# Substitutions in a minibinder against a Clostridium IS110 family transposase

The starting design is a 63-residue minibinder with two helices, modelled against an IS110 family transposase from Clostridium, or possibly one domain of it.

Target: MNNTLTTTLFIGIDVSSKSNYVVALDFFGNKLLSFDASNNLPGSEKIVANITSCLKENNFTHLTIAMESTSFYSWHIANTLATHDALLWLKPKIYCLNPRVICAYKKSFVDIDKTDPKDAFVIADFARVGKITSAPWKG

Starting design: DEDEFDGMSGSLQRKFRRLQRKFQRLIKRLASSDSDEPDVKEFKKLRKEFNKAYKEFKKELKQ

Computed backbone of the complex, before any changes:
Amino acid sequence: MNNTLTTTLFIGIDVSSKSNYVVALDFFGNKLLSFDASNNLPGSEKIVANITSCLKENNFTHLTIAMESTSFYSWHIANTLATHDALLWLKPKIYCLNPRVICAYKKSFVDIDKTDPKDAFVIADFARVGKITSAPWKG
Amino acid sequence: DEDEFDGMSGSLQRKFRRLQRKFQRLIKRLASSDSDEPDVKEFKKLRKEFNKAYKEFKKELKQ
């Protein structure tokens, strides 16, 4: 079965000044990637390498990347990934999301299951579940 | 042509579209709110309904 949803890789990035935590999910919520990367060029290349390696075993043709709209560091990583030649064939869509909404979404995990999932997972899951109607980040 | 629901039954497509509309309305309300805690219970309810829909879709894929 190859439709846009089942062929999209959903990525959530928890951005900070020093590092980014990255989680990737398929449409059904299976976690395919979970790793830390420095918030610089080597870290961005690590993210790209992990994404491309993930494709070896999967039939992905689209890429959705989400993060919170919290700082200049969000702008930097969003621009780097949106323009990276190795990812262009995946038609990447990058979203900088309202932190208030992400906070509320995370509480639905914490209050119910007494779990404390990583913020990157919450962000990835939000992008997977909720069809984002705002325009993708453009720089 | 990209049909994001291609391969789903019509009833399942309608279910996913309904759930996505509910999710989008909640997001818009929370994004415009200036002080109050968002309705965590409504996000939980939507997550449960989506999980049932994912399971239903997996069942359809088994043919």
């Amino acid at each position: 079965m190859n439709n846009t949803l089942t062929t999209t890789l959903f990525i959530g990035i928890d951005v900070s000044s020093k590092s980014n935590y990255v989680v990737a999910l398929d449409f059904f919520g299976n976690k395919l990637l979970s790793f830390d990367a420095s918030n610089n060029l080597p870290g961005s290349e690590k993210i790209v390498a992990n994404i491309t390696s993930c494709l070896k075993e999967n039939n992905f043709t689209h890429l959705t990347i989400a993060m919170e709209s919290t700082s200049f560091y969000s702008w930097h990583i969003a621009n780097t990934l949106a323009t990276h030649d190795a990812l262009l064939w995946l038609k990447p869509k990058i979203y900088c999301l309202n932190p208030r909404v992400i906070c509320a979404y995370k509480k639905s995990f914490v209050d119910i299951d007494k779990t404390d999932p990583k913020d990157a997972f919450v962000i990835a899951d939000f992008a997977r579940v909720g069809k984002i109607t705002s325009a993708p980040w453009k720089g | 042509d990209e049909d994001e629901f291609d391969g789903m039954s019509g009833s399942l497509q309608r279910k996913f579209r309904r759930l996505q509309r509910k999710f989008q309305r909640l997001i818009k309300r929370l994004a415009s709110s200036d002080s109050d805690e968002p309705d965590v219970k409504e996000f939980k309810k939507l997550r449960k309904e989506f999980n049932k829909a994912y399971k239903e879709f997996k069942k359809e894929l088994k043919q």

The binder's first helix lays F23, I27 and L30 on a surface formed by target V101, A104, Y105, F126, V129 and G130. Its second helix runs from target K107, S108 and I112, met by binder V40, K44 and R47, to target F27 and F28, met by binder Y54, F57, K58 and L61. The binder's N-terminal loop lies along target N3 and L5.

All structures are computed, as is every judgement of whether a change strengthens, weakens or maintains binding; none is measured. Each step modifies the reference, meaning the best design so far, and is compared with it.

Step 1. V40M with K44M, both in the second helix, scores below the starting design. M40 keeps the valine's contacts with target K107 and S108. M44 moves from target I112 to S108, against which binder R47 no longer packs. The methionines may crowd the arginine without adding any new surface.

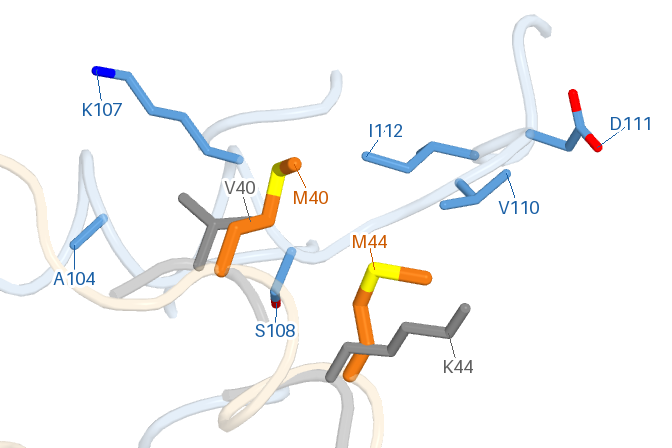
V40M and K44M near target K107, S108 and I112, with old side chains gray, new ones orange and target residues blue. Throughout, dashed lines are the polar contacts of just the one model drawn; the description keeps to bonds found in a majority of the models.

Step 2. D36F with K44R is expected to hurt. In the loop between the helices, F36 reaches target C103, A104 and K107, where the aspartate had no steady partner. R44 keeps target I112 and adds a salt bridge to D111. Binder R47 again loses its packing on target S108, but the contacts otherwise offer little explanation.

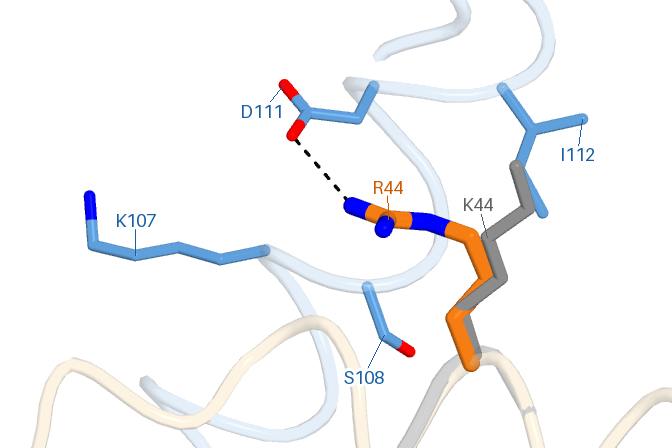
K44R beside target D111 and I112.

Step 3. G7N with F16V comes out behind in the prediction. The loop asparagine settles against target M1, but V16 in the first helix loses the phenylalanine's contact with target F27, as does binder M8. Binder Y54 also gives up target R128 and hydrogen-bonds to the V129 backbone. Uncovering the target's aromatic ring is a plausible cost.

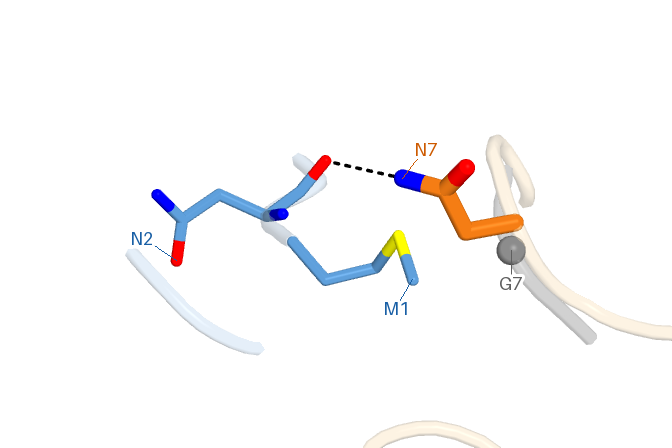
G7N beside target M1 and N2.

Step 4. S33G with F50L ranks lower. The connecting loop loses its backbone hydrogen bond to target R100, while L50 in the second helix still meets target V129. Binder Y54 shifts its hydrogen bond to the backbone of target R128. A more flexible, less anchored loop could be responsible, although the two effects cannot be separated.

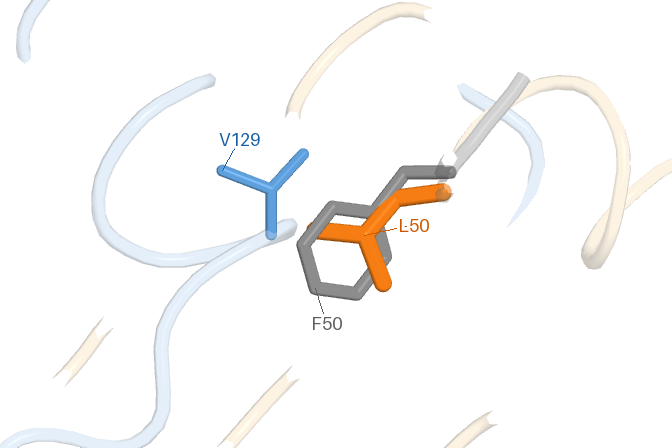
F50L against target V129.

Step 5. F50I with Y54I, a turn apart in the second helix, scores above the reference. I50 retains target V129. I54 gives up the tyrosine's packing and hydrogen bond with target R128 and lies against both F27 and F28, a suitable setting for a compact hydrocarbon. Binder N51 now hydrogen-bonds to target R128, and binder F43 gains target F126, though binder M8 and K44 lose contacts. The smaller side chains may let the helix seat better. Both are carried forward.

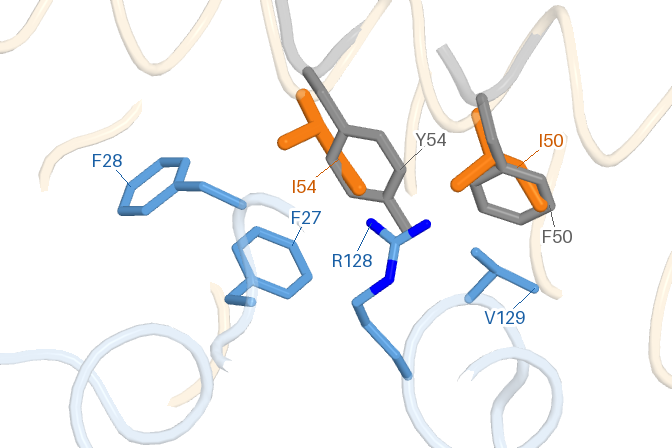
F50I and Y54I with target F27, F28, R128 and V129.

Step 6. F5L with L30V is expected to help. The binder's loop leucine only grazes target N3 and L5, where the phenylalanine packed on the latter. Late in the first helix, V30 keeps target V101 and exchanges A104 for R100. Binder K44 recovers target I112, and binder F57 gains target N3. A short branched side chain may fit better at position 30, but either substitution could be responsible. Both join the reference.

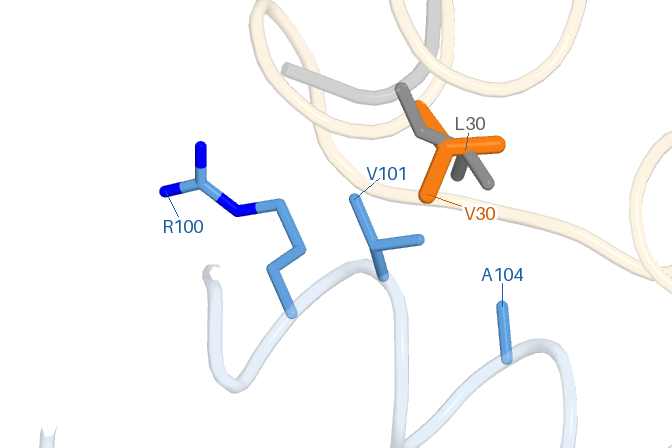
L30V near target R100, V101 and A104.

Step 7. D34T with R47Q ranks below the new reference. The loop aspartate had only a marginal contact with target R100, and threonine has no steady one. R47 had packed against target Y105, S108, F109 and V129 and hydrogen-bonded to both the side chain and backbone of S108. The shorter glutamine keeps only Y105, which probably accounts for the drop.

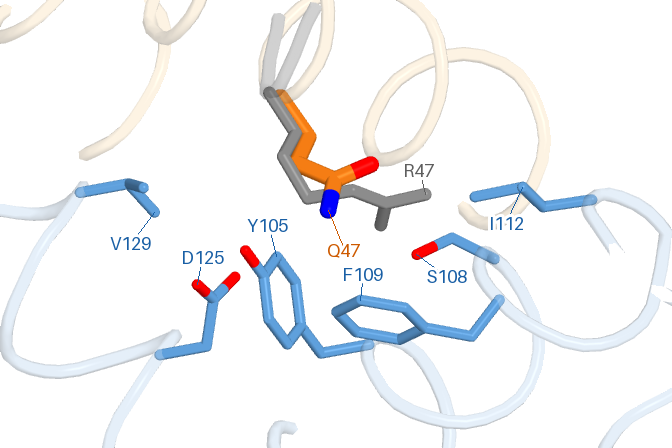
R47Q with target Y105, S108, F109 and V129.

Step 8. A31E with F57Y leaves predicted binding about the same. In the first helix, E31 trades a backbone hydrogen bond to target R100 for packing on N98 and V101. In the second, Y57 keeps target N3 and T6 and hydrogen-bonds to N3, but leaves F27. Gains and losses may cancel, and neither substitution is kept.

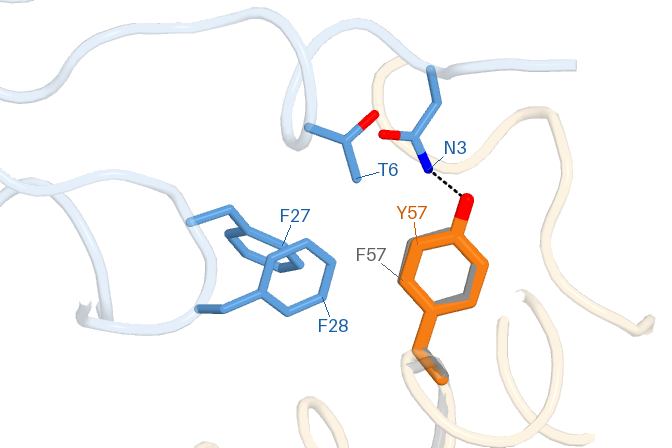
F57Y among target N3, T6, F27 and F28.

Step 9. With S33G and I54F, the design comes out behind in the prediction. Position 33 merely brushes target R100 before and after. F54 keeps target F27 but leaves F28 for R128 and I132, and binder F16 loses target F27. The ring may fit this patch less well than isoleucine, although the glycine also appeared in the unfavorable step 4.

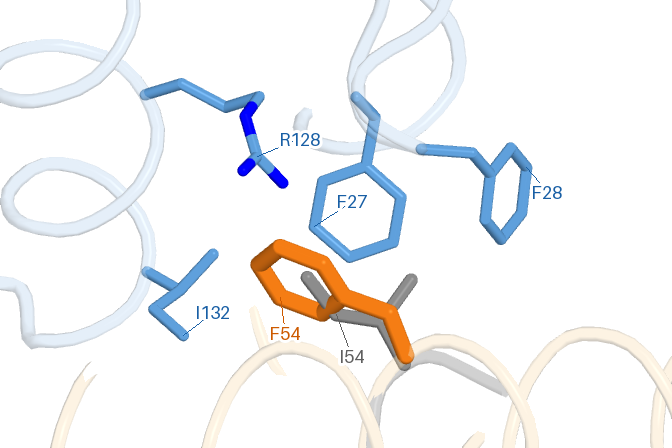
I54F with target F27, F28, R128 and I132.

Step 10. R47M with N51S scores far below the reference. Methionine keeps target Y105 and F109 but loses V129 and both hydrogen bonds to S108. Serine, shorter than asparagine, no longer bonds to target R128. Removing polar anchors from successive turns of the second helix probably outweighs a new salt bridge between binder K44 and target D111.

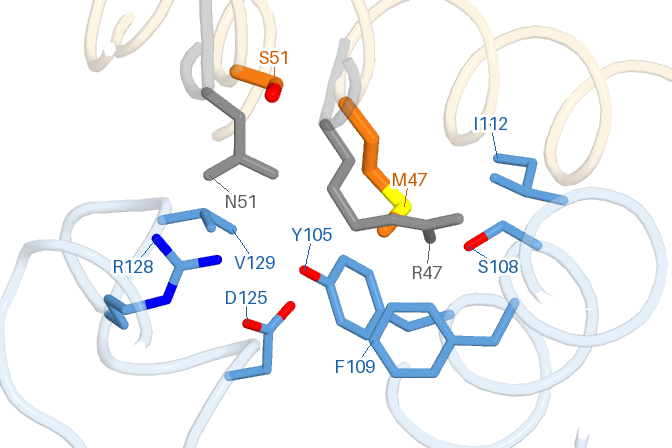
R47M and N51S with target Y105, S108, F109 and R128.

Step 11. V30Y with I54L is expected to hurt greatly. Y30 makes a backbone hydrogen bond to target R100, but its packing moves from R100 and V101 to A104. L54 retains target F27 and loses F28. Both helices thus give up nonpolar contacts, which may reflect a preference for side chains that branch close to the backbone at these sites.

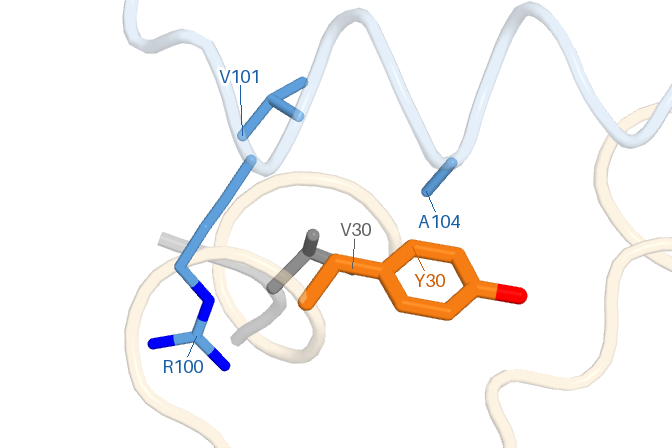
V30Y near target R100, V101 and A104.

Step 12. V30W with V40T ranks lower. W30 keeps target R100 and V101, adds A104 and hydrogen-bonds with R100, as the backbones of binder S33 and S35 now do. The more polar T40 holds target K107 but loses S108, and binder R47 also stops packing on that serine. Loosening around S108 may cost more than the tryptophan supplies.

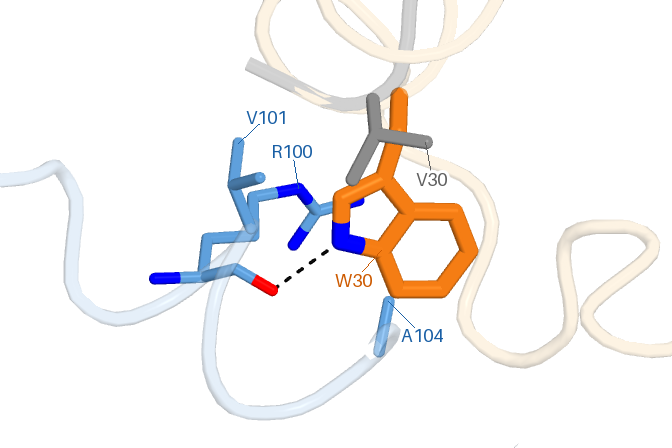
V30W against target R100, V101 and A104.

Step 13. V30W, now paired with V40Q, also scores below the reference. This time the tryptophan touches only target A104, suggesting that it has no single settled fit. Q40, like threonine, keeps only target K107, and binder R47 again loses packing on target S108. Neither pairing isolates the tryptophan's effect.

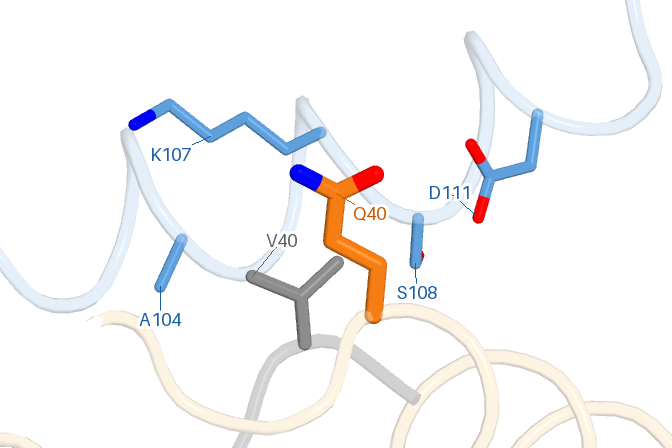
V40Q beside target K107 and S108.

Step 14. D1N with Q24R ranks level with the reference and is not retained. The binder's first residue hardly meets the target in either form. In the first helix, Q24 had packed on target K131 and T133 and hydrogen-bonded to the K131 backbone, whereas arginine only skims that like-charged lysine. The glutamine's contacts therefore seem dispensable.

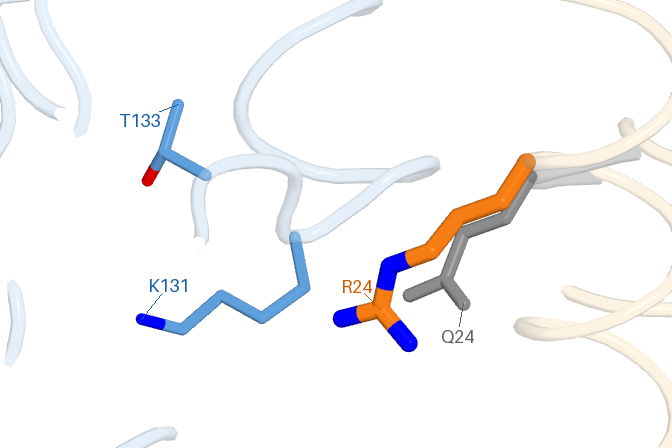
Q24R near target K131 and T133.

Step 15. S32G with I50W comes out behind in the prediction. Position 32, ending the first helix, has little target contact either way. W50 keeps target V129 and reaches F27, but binder F23 loses target Y105 and F126. The bulky ring may disturb how the first helix sits, and glycine may weaken that helix's end.

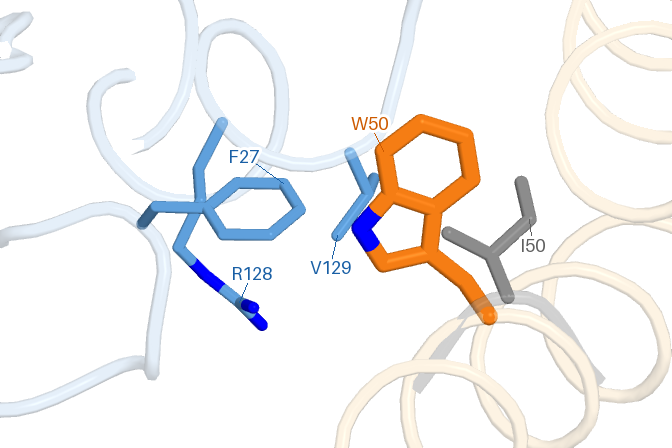
I50W with target F27, R128 and V129.

Step 16. V30E with I50G is expected to hurt. E30 keeps the valine's partners, adds target A104 and forms a salt bridge with target R100. G50 all but loses target V129, and again binder F23 leaves target Y105 and F126, while binder R47 loses packing on target S108. Together with step 15, this suggests that a medium-sized side chain at position 50 supports the packing of F23.

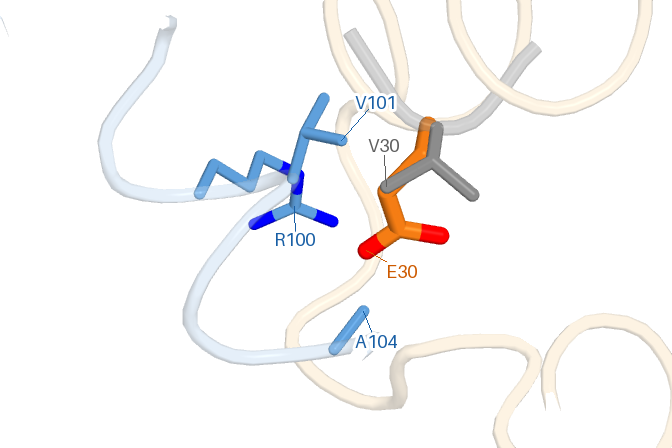
V30E beside target R100, V101 and A104.

Step 17. D6V with F57I makes little difference to predicted binding, and the reference stands. The loop's hydrogen bond to target N3 survives because it uses the binder's backbone. I57 keeps target F27 but loses N3 and T6, and binder L61 loses target F28. New contacts from binder F16 to target L5 and from binder Q20 to the target V129 backbone may compensate.

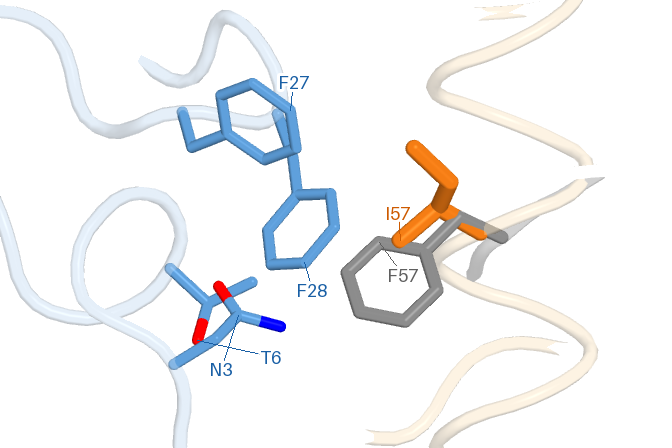
F57I near target N3, T6, F27 and F28.

Step 18. K44W with R47W scores on a par with the reference and is not adopted. W44 spreads from target I112 onto S108, F109 and D113. W47 loses the hydrogen bonds to target S108 but keeps Y105, F109 and V129 and hydrogen-bonds to D125. Unlike glutamine or methionine, it preserves all three nonpolar contacts and offers a replacement bond, which may suffice with W44 alongside.

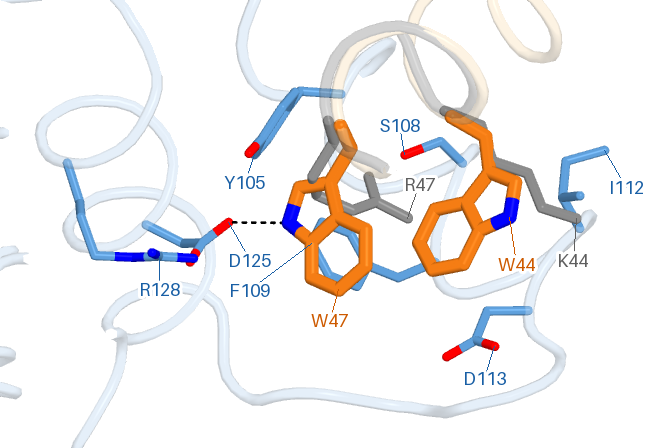
K44W and R47W with target Y105, S108, F109, I112 and D125.

The best design overall is the one from step 6, carrying F5L, L30V, F50I and Y54I. It ranks above the start, and its interface is predicted with confidence.

Final design: DEDELDGMSGSLQRKFRRLQRKFQRLIKRVASSDSDEPDVKEFKKLRKEINKAIKEFKKELKQ

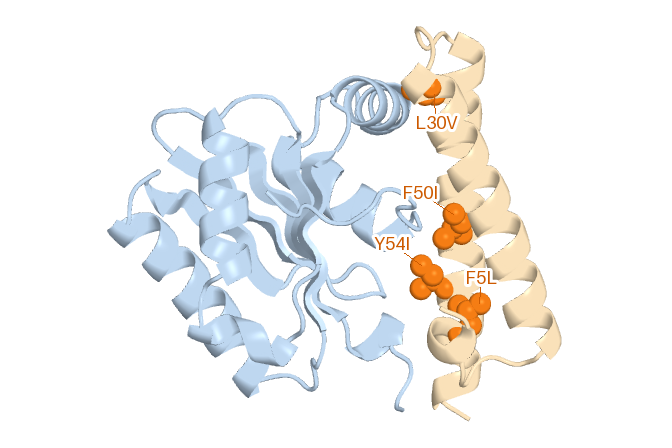
The final complex, with the target pale blue, the binder pale orange and side chains that differ from the start as orange spheres.

Because substitutions always come in pairs, preferences at single positions remain inferences. The predictions favor a nonpolar core, with binder F23, I27 and F43 covering target V101, A104, Y105 and F126, and binder F16 on target F27. Around it they favor compact, branched side chains: valine at binder position 30 against target R100 and V101, valine at 40 against K107 and S108, isoleucine at 50 against V129, and isoleucine at 54 across F27 and F28. Position 47 appears to need a long side chain that both covers target Y105, F109 and V129 and donates a hydrogen bond, as arginine does, or tryptophan when paired with W44. Binder N51 supplies a further polar link to target R128. Positions 1, 6, 24, 31 and 57 tolerate the changes tried.

The predictions argue against large rings at binder positions 30, 50 and 54, polar or longer residues at 40, glycine at 32, 33 or 50, and removing the hydrogen bonds at 47 and 51 together. Added salt bridges to target R100 or D111 do not rescue any design in which they appear.